# Side-chain swaps in a minibinder against an Smr domain-containing protein

The target is an Smr domain-containing protein from the Bacteroidota/Chlorobiota group.

Target sequence: MLRRPTLTDDGRAVTLDLHGARIAEAEHLARRAAQEASGAGRSTLRIVHGASTTDWDGGNRTVKTALLDLLDSGALDAWVASEHLTEGAMLLGLSASGAPDRRRLTIGDL

Starting binder sequence: MFDREKFEKLIAEGLKYAREYRKTGSLEAKEKAIEAYKEARELVEKALIFEEFPEEEREELKDALRMVNKLLSEIEQ

Backbone model:
């Protein structure tokens, strides 16, 4: 069975699991999740992307490297204040922009 | 002997300072981002040059080196 991206939201923290996502899908979902979680008043976004493996020549791009590129480009600057990186996931501290929304986000909101 | 935790902390530190530089223009933030990335690069370069790793782990280190070189290229320009 192919894995599909999932999102869980406990009212304070959002977890986006990108296992099974293609690069473009992962970039889209990460941007949307940062935007939506920040707007819903969440304090963190945890993005699970799995460990990456690539050739040193850069022939293969991974979800992790695409997300690092996205962060480096400034594309998430409106919503992200900090990062904590691990081998399979990154935890993003969010610049919350709204009052906490009691409605929990779902993957369908992205 | 590759300290992945330290590498990842340095990358996260660099990303934070790079964001500060983009938002404020602070040259101090730019210098701190560069310093963090250069230290991360040194960790990977030394591991690739002086240590032996299984093929999969060596490929991960090459990916890390490529990524940190890109981060440095972006901020140093």
């Amino acid at each position: 069975m192919l894995r599909r991206p999932t999102l869980t939201d406990d009212g304070r923290a959002v977890t986006l699991d990108l296992h099974g996502a293609r690069i473009a899908e992962a970039e889209h979902l990460a941007r949307r999740a940062a935007q939506e979680a920040s707007g819903a008043g969440r304090s963190t976004l945890r993005i699970v992307h799995g460990a990456s493996t690539t050739d040193w020549d850069g022939g293969n791009r991974t979800v992790k490297t695409a997300l690092l590129d996205l962060l480096d480009s400034g594309a998430l600057d409106a919503w992200v204040a900090s990062e904590h990186l691990t081998e399979g996931a990154m935890l993003l501290g969010l610049s919350a922009s709204g009052a906490p929304d009691r409605r929990r986000l779902t993957i369908g909101d992205l | 002997m590759f300290d992945r935790e330290k590498f990842e902390k340095l990358i996260a530190e660099g990303l934070k300072y790079a964001r500060e530089y983009r938002k404020t223009g602070s040259l101090e933030a730019k210098e701190k981002a560069i310093e963090a990335y250069k230290e991360a690069r040194e960790l990977v370069e030394k591991a690739l040059i002086f240590e032996e790793f299984p093929e999969e782990e060596r490929e991960e280190l090459k990916d890390a080196l490529r990524m940190v070189n890109k981060l440095l290229s972006e901020i140093e320009q």

All structures and binding effects described here are computed predictions, and none has been measured.

## Trial 1: Position 59

The first swap puts glycine in place of Glu59, a residue in the binder's third helix that only grazes target Thr54. In terms of predicted binding, this leaves the binder on par with the starting design, which remains the current lead. Gly59 makes no lasting target contact, and the glutamate probably contributes little.

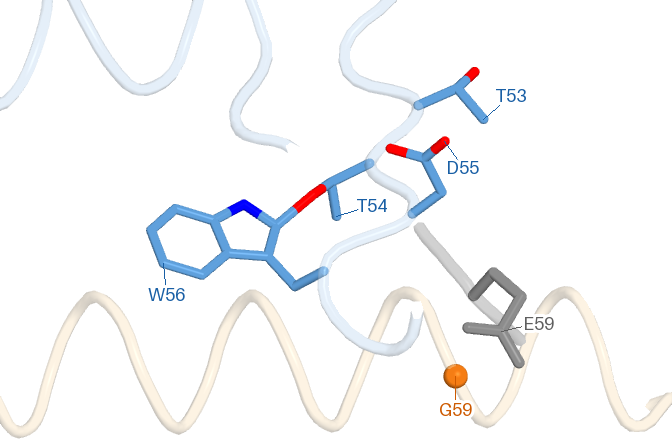
Glycine (orange) in place of binder Glu59 (gray), with target Thr53, Thr54, Asp55 and Trp56 in blue. Here and below, any dashes link polar atoms that lie close in one sampled model; the text counts only contacts that most of the models share.

## Trial 2: Position 19

Proline goes in place of Arg19 in the binder's first helix. The arginine forms salt bridges with target Asp77 and Glu83, rests against Asp77 and Val80, and hydrogen-bonds to the backbone of Val80 and Ala81. Built from the current lead, the variant is predicted to be by far the weaker binder. No reliable bound arrangement emerges. Proline cannot supply arginine's charge or hydrogen bonds, and it may also distort the helix.

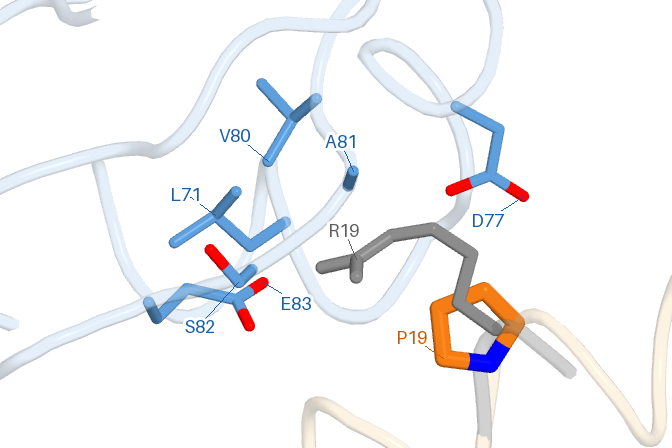
Proline in place of binder Arg19, overlaid on the lead's pose near target Asp77, Val80, Ala81 and Glu83.

## Trial 3: Positions 19 and 22

The binder receives glutamate in place of Arg19 and lysine in place of Arg22. Like Arg19, Arg22 pairs with target Asp77, and it also touches target Gly74 and hydrogen-bonds to the backbone of target Leu71 and Asp72. The sequence containing both swaps is expected to bind much more loosely. Its placement on the target is uncertain. Glu19 would plausibly repel target Asp77 and Glu83, although the effects of the two swaps cannot be separated.

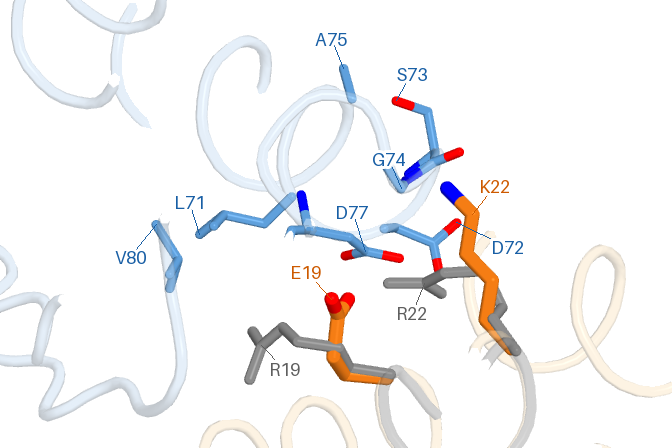
Glutamate and lysine in place of binder Arg19 and Arg22, overlaid on the lead's pose near target Leu71, Asp72, Asp77 and Val80.

## Trial 4: Positions 16 and 66

This trial puts leucine in place of binder Lys16 and methionine in place of binder Arg66. The lysine lightly brushes target Ala81 and Glu83, while the arginine skims target Trp56, Asp57 and Gly58. For modelled binding, the pair makes the binder far inferior to the current lead. No dependable complex is obtained, and such faint original contacts do not explain so large a loss.

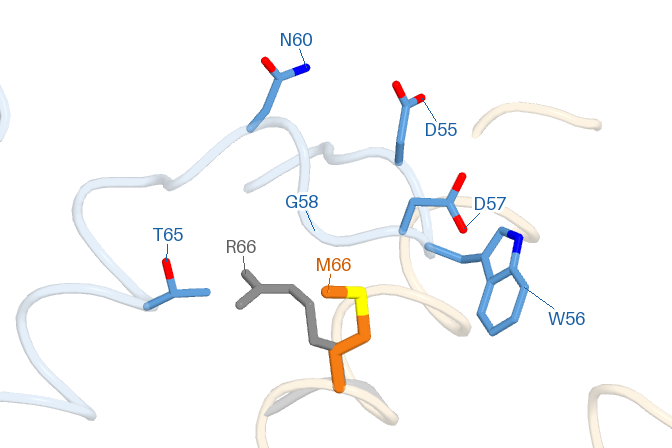
Methionine in place of binder Arg66, overlaid on the lead's pose near target Trp56, Asp57 and Gly58.

## Trial 5: Position 16

Tyrosine in place of binder Lys16, beside target Ala81 and Glu83, is the only swap. Derived from the current lead, this variant is computed to be much the weaker binder. It has no well-defined position on the target. Both replacements of Lys16 remove a positive charge near target Glu83, so longer-range attraction may matter here.

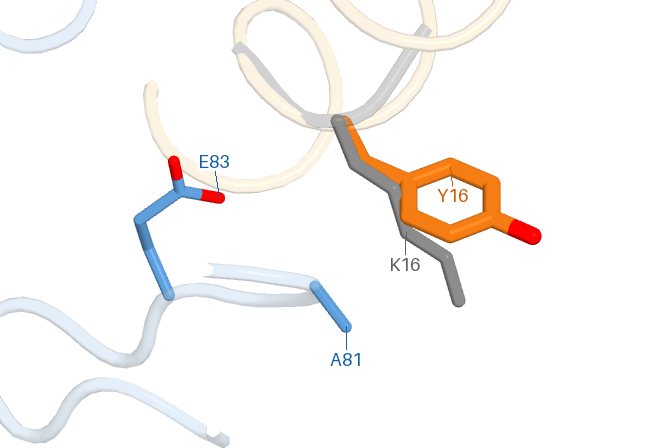
Tyrosine in place of binder Lys16, overlaid on the lead's pose near target Ala81 and Glu83.

## Trial 6: Positions 8 and 22

The binder takes methionine in place of Glu8 and lysine in place of Arg22, a partner of target Asp77. Glu8, in the first helix, forms a salt bridge with target Lys64, lies against Leu85 and Thr86, and hydrogen-bonds to the Glu87 backbone. The resulting sequence is predicted to bind far more loosely. Its contacts cannot be assigned reliably. Lysine may be unable to reproduce arginine's hydrogen bonds to the target backbone, but neither variant carrying Lys22 isolates that swap.

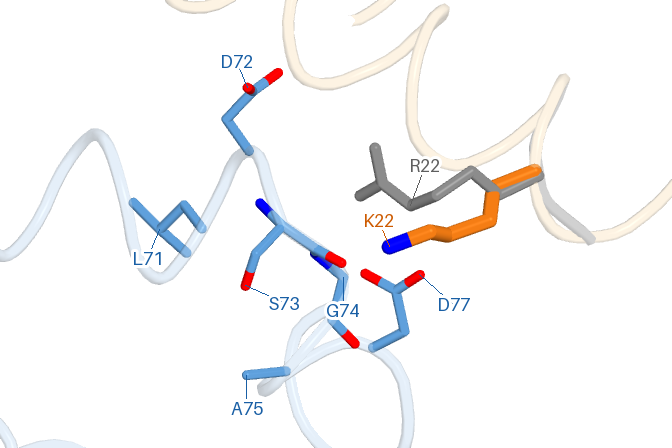
Lysine in place of binder Arg22, overlaid on the lead's pose near target Leu71, Asp72, Gly74 and Asp77.

## Trial 7: Position 19

Tryptophan goes in place of binder Arg19, which bridges target Asp77 and Glu83. In predicted affinity, the swap makes the binder far inferior to the current lead. No convincing binding mode appears. Tryptophan is large but neutral, and its shared outcome with proline and glutamate suggests that the site depends on arginine's positive charge and hydrogen bonding.

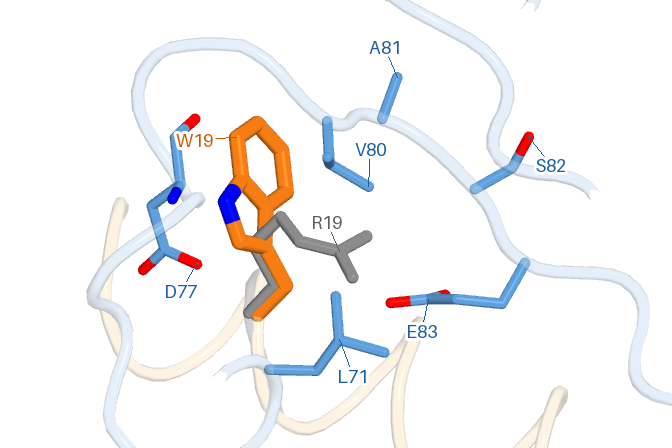
Tryptophan in place of binder Arg19, overlaid on the lead's pose near target Asp77, Val80, Ala81 and Glu83.

## Trial 8: Position 15

The swap is glutamate in place of Leu15, which extends from the binder's first helix to meet target Leu71, Asp72 and Glu83. Made from the current lead, the variant is expected to be a much weaker binder. Its bound geometry is unresolved. The likely cost is lost nonpolar packing against target Leu71, together with a negative charge set between acidic target residues.

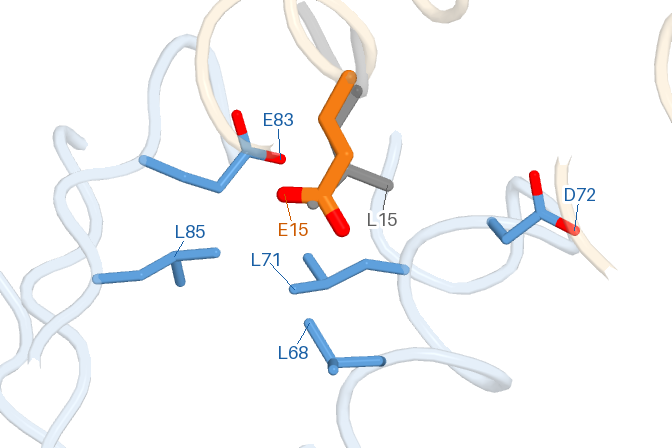
Glutamate in place of binder Leu15, overlaid on the lead's pose near target Leu71, Asp72 and Glu83.

## Trial 9: Position 8

Asparagine goes in place of binder Glu8, which contacts target Lys64, Leu85, Thr86 and the backbone of Glu87. The sequence containing Asn8 is predicted to bind far more tightly and becomes the current lead. Asn8 retains only the packing against target Leu85, so direct contacts do not account for the gain. Removing a negative charge near target Glu87 may outweigh the lost salt bridge. Methionine also removes that charge in trial 6, where the accompanying Lys22 could mask any benefit.

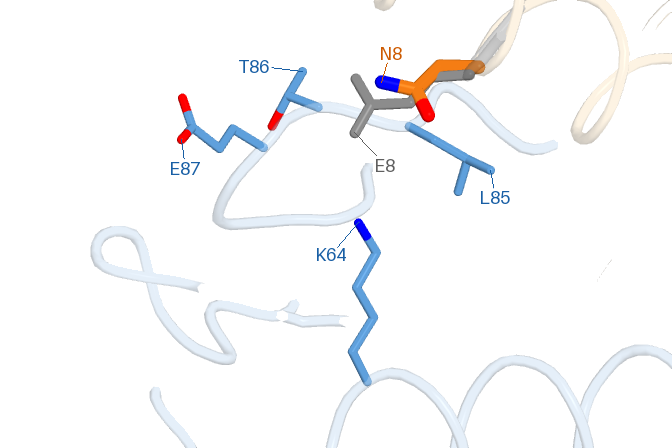
Asparagine in place of binder Glu8, with target Lys64, Leu85, Thr86 and Glu87.

## Trial 10: Positions 15 and 19

Valine goes in place of both Leu15 and Arg19, binder residues whose partners include target Leu71, Asp72, Asp77 and Glu83. In terms of computed binding, these swaps make the binder far inferior to the current lead. The complex cannot be modelled with confidence. Valine is shorter than either residue, carries no charge and is less suited to helices, so either swap could be responsible.

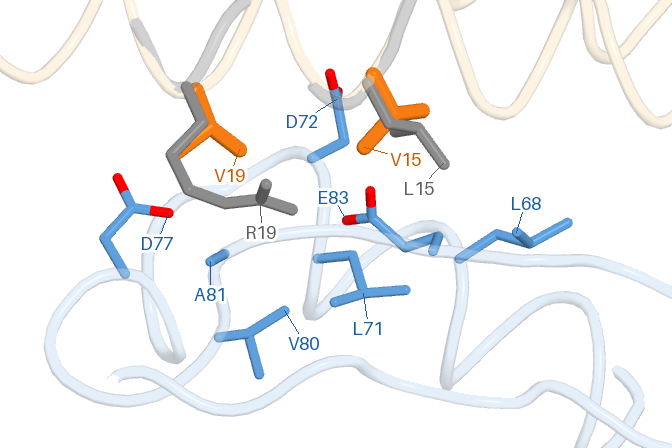
Valines in place of binder Leu15 and Arg19, overlaid on the lead's pose near target Leu71, Asp72, Asp77 and Glu83.

## Trial 11: Position 63

The binder's third helix receives tyrosine in place of Asp63, which leans on target Trp56 in the current lead. The variant built from that lead is predicted to be neither a stronger nor a weaker binder, and is not kept. Tyr63 lies against target Thr54 and hydrogen-bonds to Thr65, apparently exchanging the old contact for others of similar value.

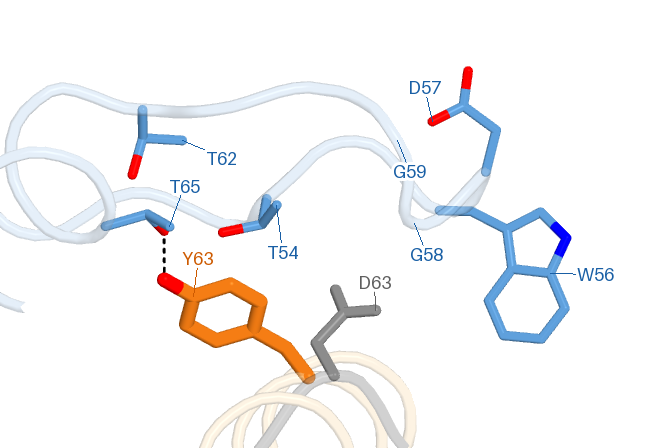
Tyrosine in place of binder Asp63, with target Thr54, Trp56 and Thr65.

## Trial 12: Positions 15 and 64

The binder takes tyrosine in place of Leu15 and phenylalanine in place of Ala64. The leucine sits against target Leu71, Asp72 and Glu83, whereas the alanine, in the third helix, has no consistent target partner. The sequence containing both rings is expected to bind much more loosely. No trustworthy arrangement results. Tyr15 may crowd the interface, or Phe64 may disturb the binder's own packing.

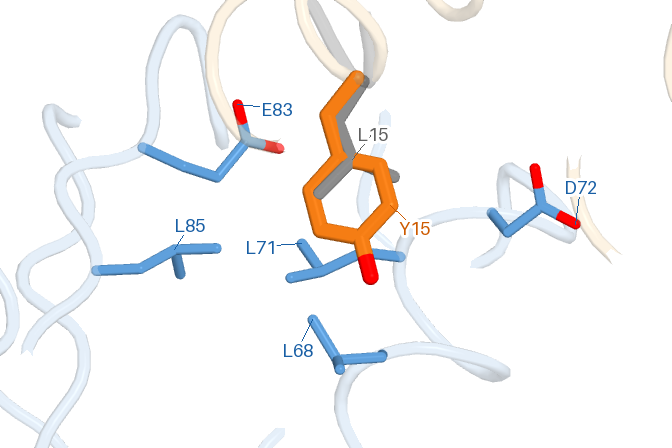
Tyrosine in place of binder Leu15, overlaid on the lead's pose near target Leu68, Leu71, Asp72 and Glu83.

## Trial 13: Position 71

Methionine goes in place of the binder's own Leu71, a third-helix residue touching target Asp72. For predicted binding, the swap makes the binder superior to the current lead, and it is carried forward with Asn8. Met71 still touches target Asp72 and also reaches Leu68, probably because its flexible, unbranched chain fits this nonpolar spot better.

Elsewhere, binder Asn8 gains a hydrogen bond to target Lys64, and binder Ile11 and Arg19 gain packing against target Leu68 and Ala81, respectively. Binder Lys23 loses its contacts with target Asp77, and binder Lys70 its salt bridge with target Asp69.

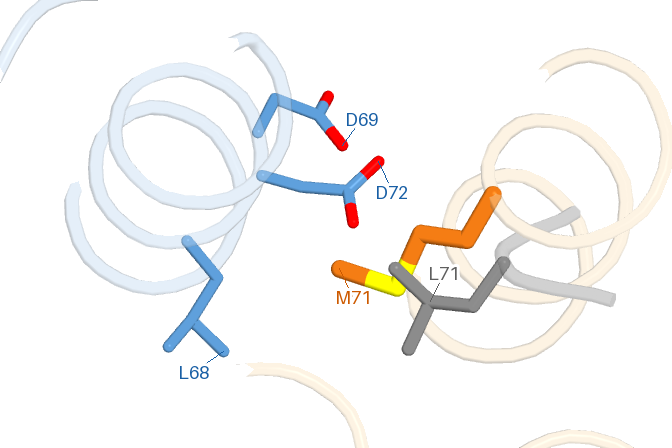
Methionine in place of binder Leu71, with target Leu68, Asp69 and Asp72.

## Trial 14: Positions 7 and 74

This trial puts lysine in place of Phe7 in the binder's first helix and arginine in place of Glu74 in its third. Phe7 has no stable target contact, and Glu74 sits near the similarly charged target Asp72. Built from the current lead, the variant is modelled as the stronger binder, and both swaps are kept.

Arg74 forms salt bridges with target Asp69 and Asp72 and rests against Asp72 and Ser73. Binder Lys7 pairs with target Glu87, although it also approaches the positive target Lys64. Among other shifts, binder Met67 gains contact with target Asp69, while binder Asn8 and Ile11 lose their links to target Lys64 and Leu68. Better charge matching is the likely cause of the gain, but neither swap can be credited alone.

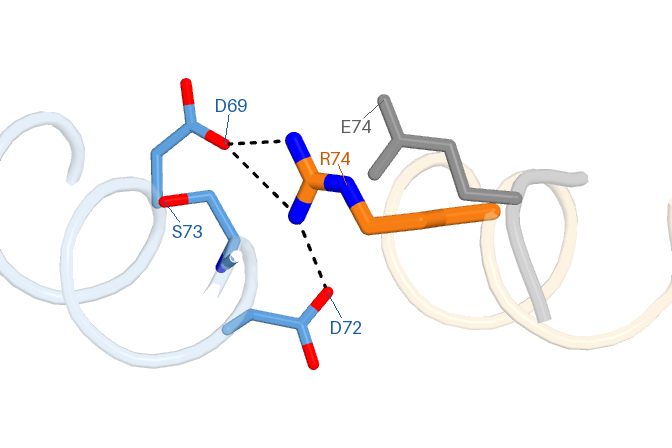
Arginine in place of binder Glu74, with target Asp69, Asp72 and Ser73.

## Trial 15: Position 11

Valine goes in place of Ile11, which touches target Leu85 from the binder's first helix. The sequence containing Val11 is predicted to bind about as tightly as the current lead, which keeps isoleucine. Valine still meets target Leu85, suggesting that the smaller nonpolar side chain suffices.

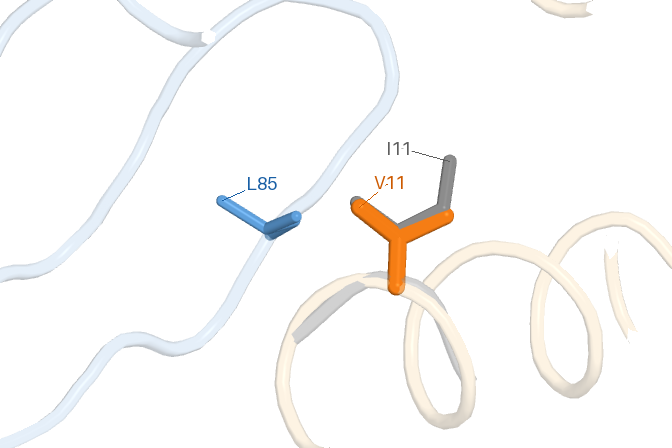
Valine in place of binder Ile11, with target Leu85.

## Trial 16: Position 15

The swap is histidine in place of binder Leu15, the neighbour of target Leu71, Asp72 and Glu83. In expected affinity, it makes the binder far inferior to the current lead. No clear binding mode is found. Together with the glutamate, valine and tyrosine variants, this suggests that the site selects for both leucine's shape and its nonpolar character.

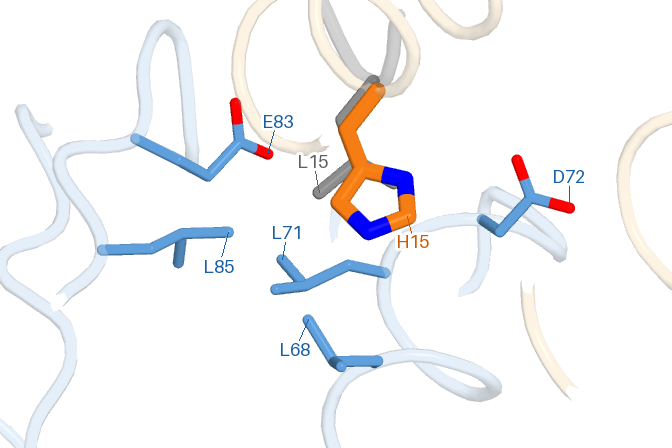
Histidine in place of binder Leu15, overlaid on the lead's pose near target Leu68, Leu71, Asp72 and Glu83.

## Trial 17: Positions 67 and 74

The binder's third helix takes asparagine in place of Met67 and glycine in place of Arg74. The methionine lies along target Thr65, Leu68 and Asp69, and the arginine pairs with target Asp69 and Asp72. Made from the current lead, this variant is predicted to be much the weaker binder. It cannot be placed reliably on the target. Lost packing, lost salt bridges and a less stable helix could each contribute.

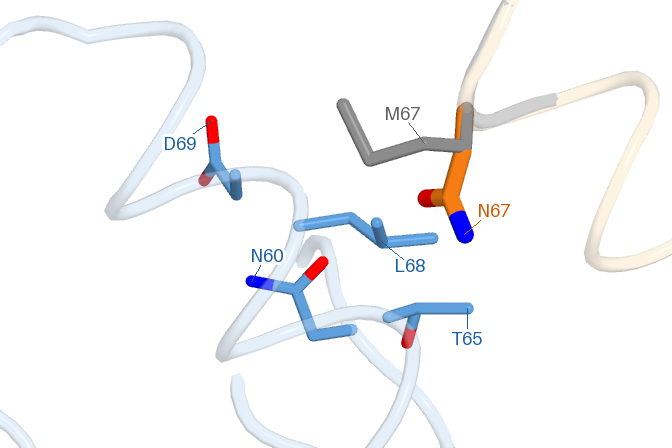
Asparagine in place of binder Met67, overlaid on the lead's pose near target Thr65, Leu68 and Asp69.

## Trial 18: Position 67

Valine goes in place of binder Met67, which contacts target Thr65, Leu68 and Asp69. The sequence containing Val67 is computed to bind with essentially unchanged tightness, so the current lead stands. Valine reaches the same target residues, implying that this nonpolar contact does not require methionine's length.

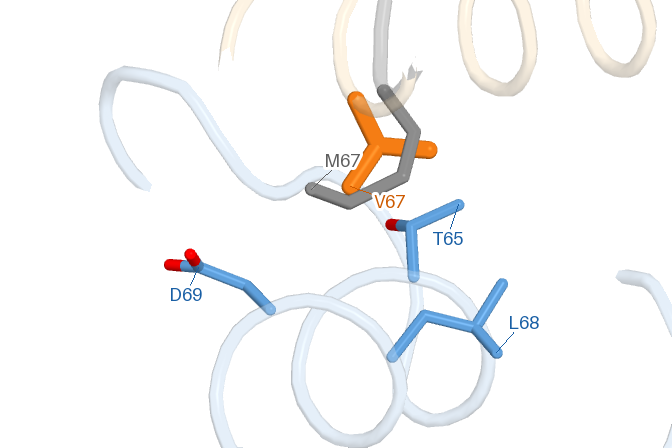
Valine in place of binder Met67, with target Thr65, Leu68 and Asp69.

## Final design and target preferences

The best design overall comes from trial 14. It differs from the start by Lys7, Asn8, Met71 and Arg74, and is predicted to bind far better, with a confidently modelled interface.

Final binder sequence: MFDREKKNKLIAEGLKYAREYRKTGSLEAKEKAIEAYKEARELVEKALIFEEFPEEEREELKDALRMVNKMLSRIEQ

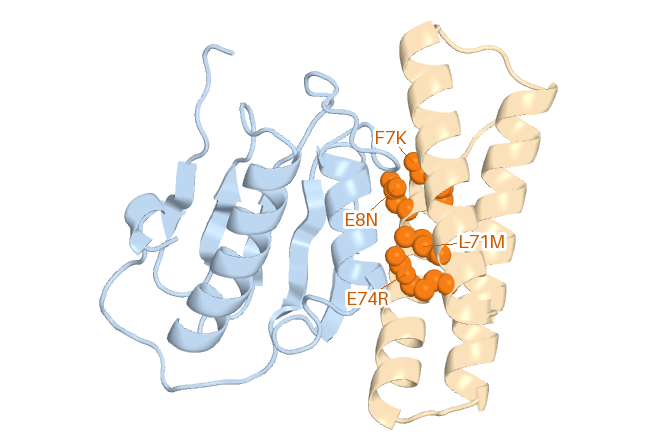
The whole final complex, with the target in pale blue, the binder in pale orange and the side chains that differ from the start as orange spheres.

The predictions favor a binder that combines closely fitted nonpolar side chains with positive charges facing the target's acidic residues. On the binder's first helix, the clearest requirements are leucine at position 15, against target Leu71, and arginine at 19, engaging target Asp77, Glu83 and the nearby backbone. Binder Lys16 is worth keeping despite its faint contacts, as is Arg22, although the evidence for the latter comes only from paired swaps. Position 8 favors neutral asparagine over glutamate, and position 11 accepts isoleucine or valine against target Leu85.

On the binder's third helix, the predictions favor methionine at 71 and either methionine or valine at 67, both positions covering target Leu68. Arginine at 74, facing target Asp69 and Asp72, is favored jointly with lysine at binder position 7, facing target Glu87. Binder positions 59 and 63 tolerate the swaps tried. The changes to avoid are an acidic or aromatic side chain at 15, replacement of Arg19, loss of the positive charge at 16, and removal of the nonpolar contact at 67 together with the arginine at 74.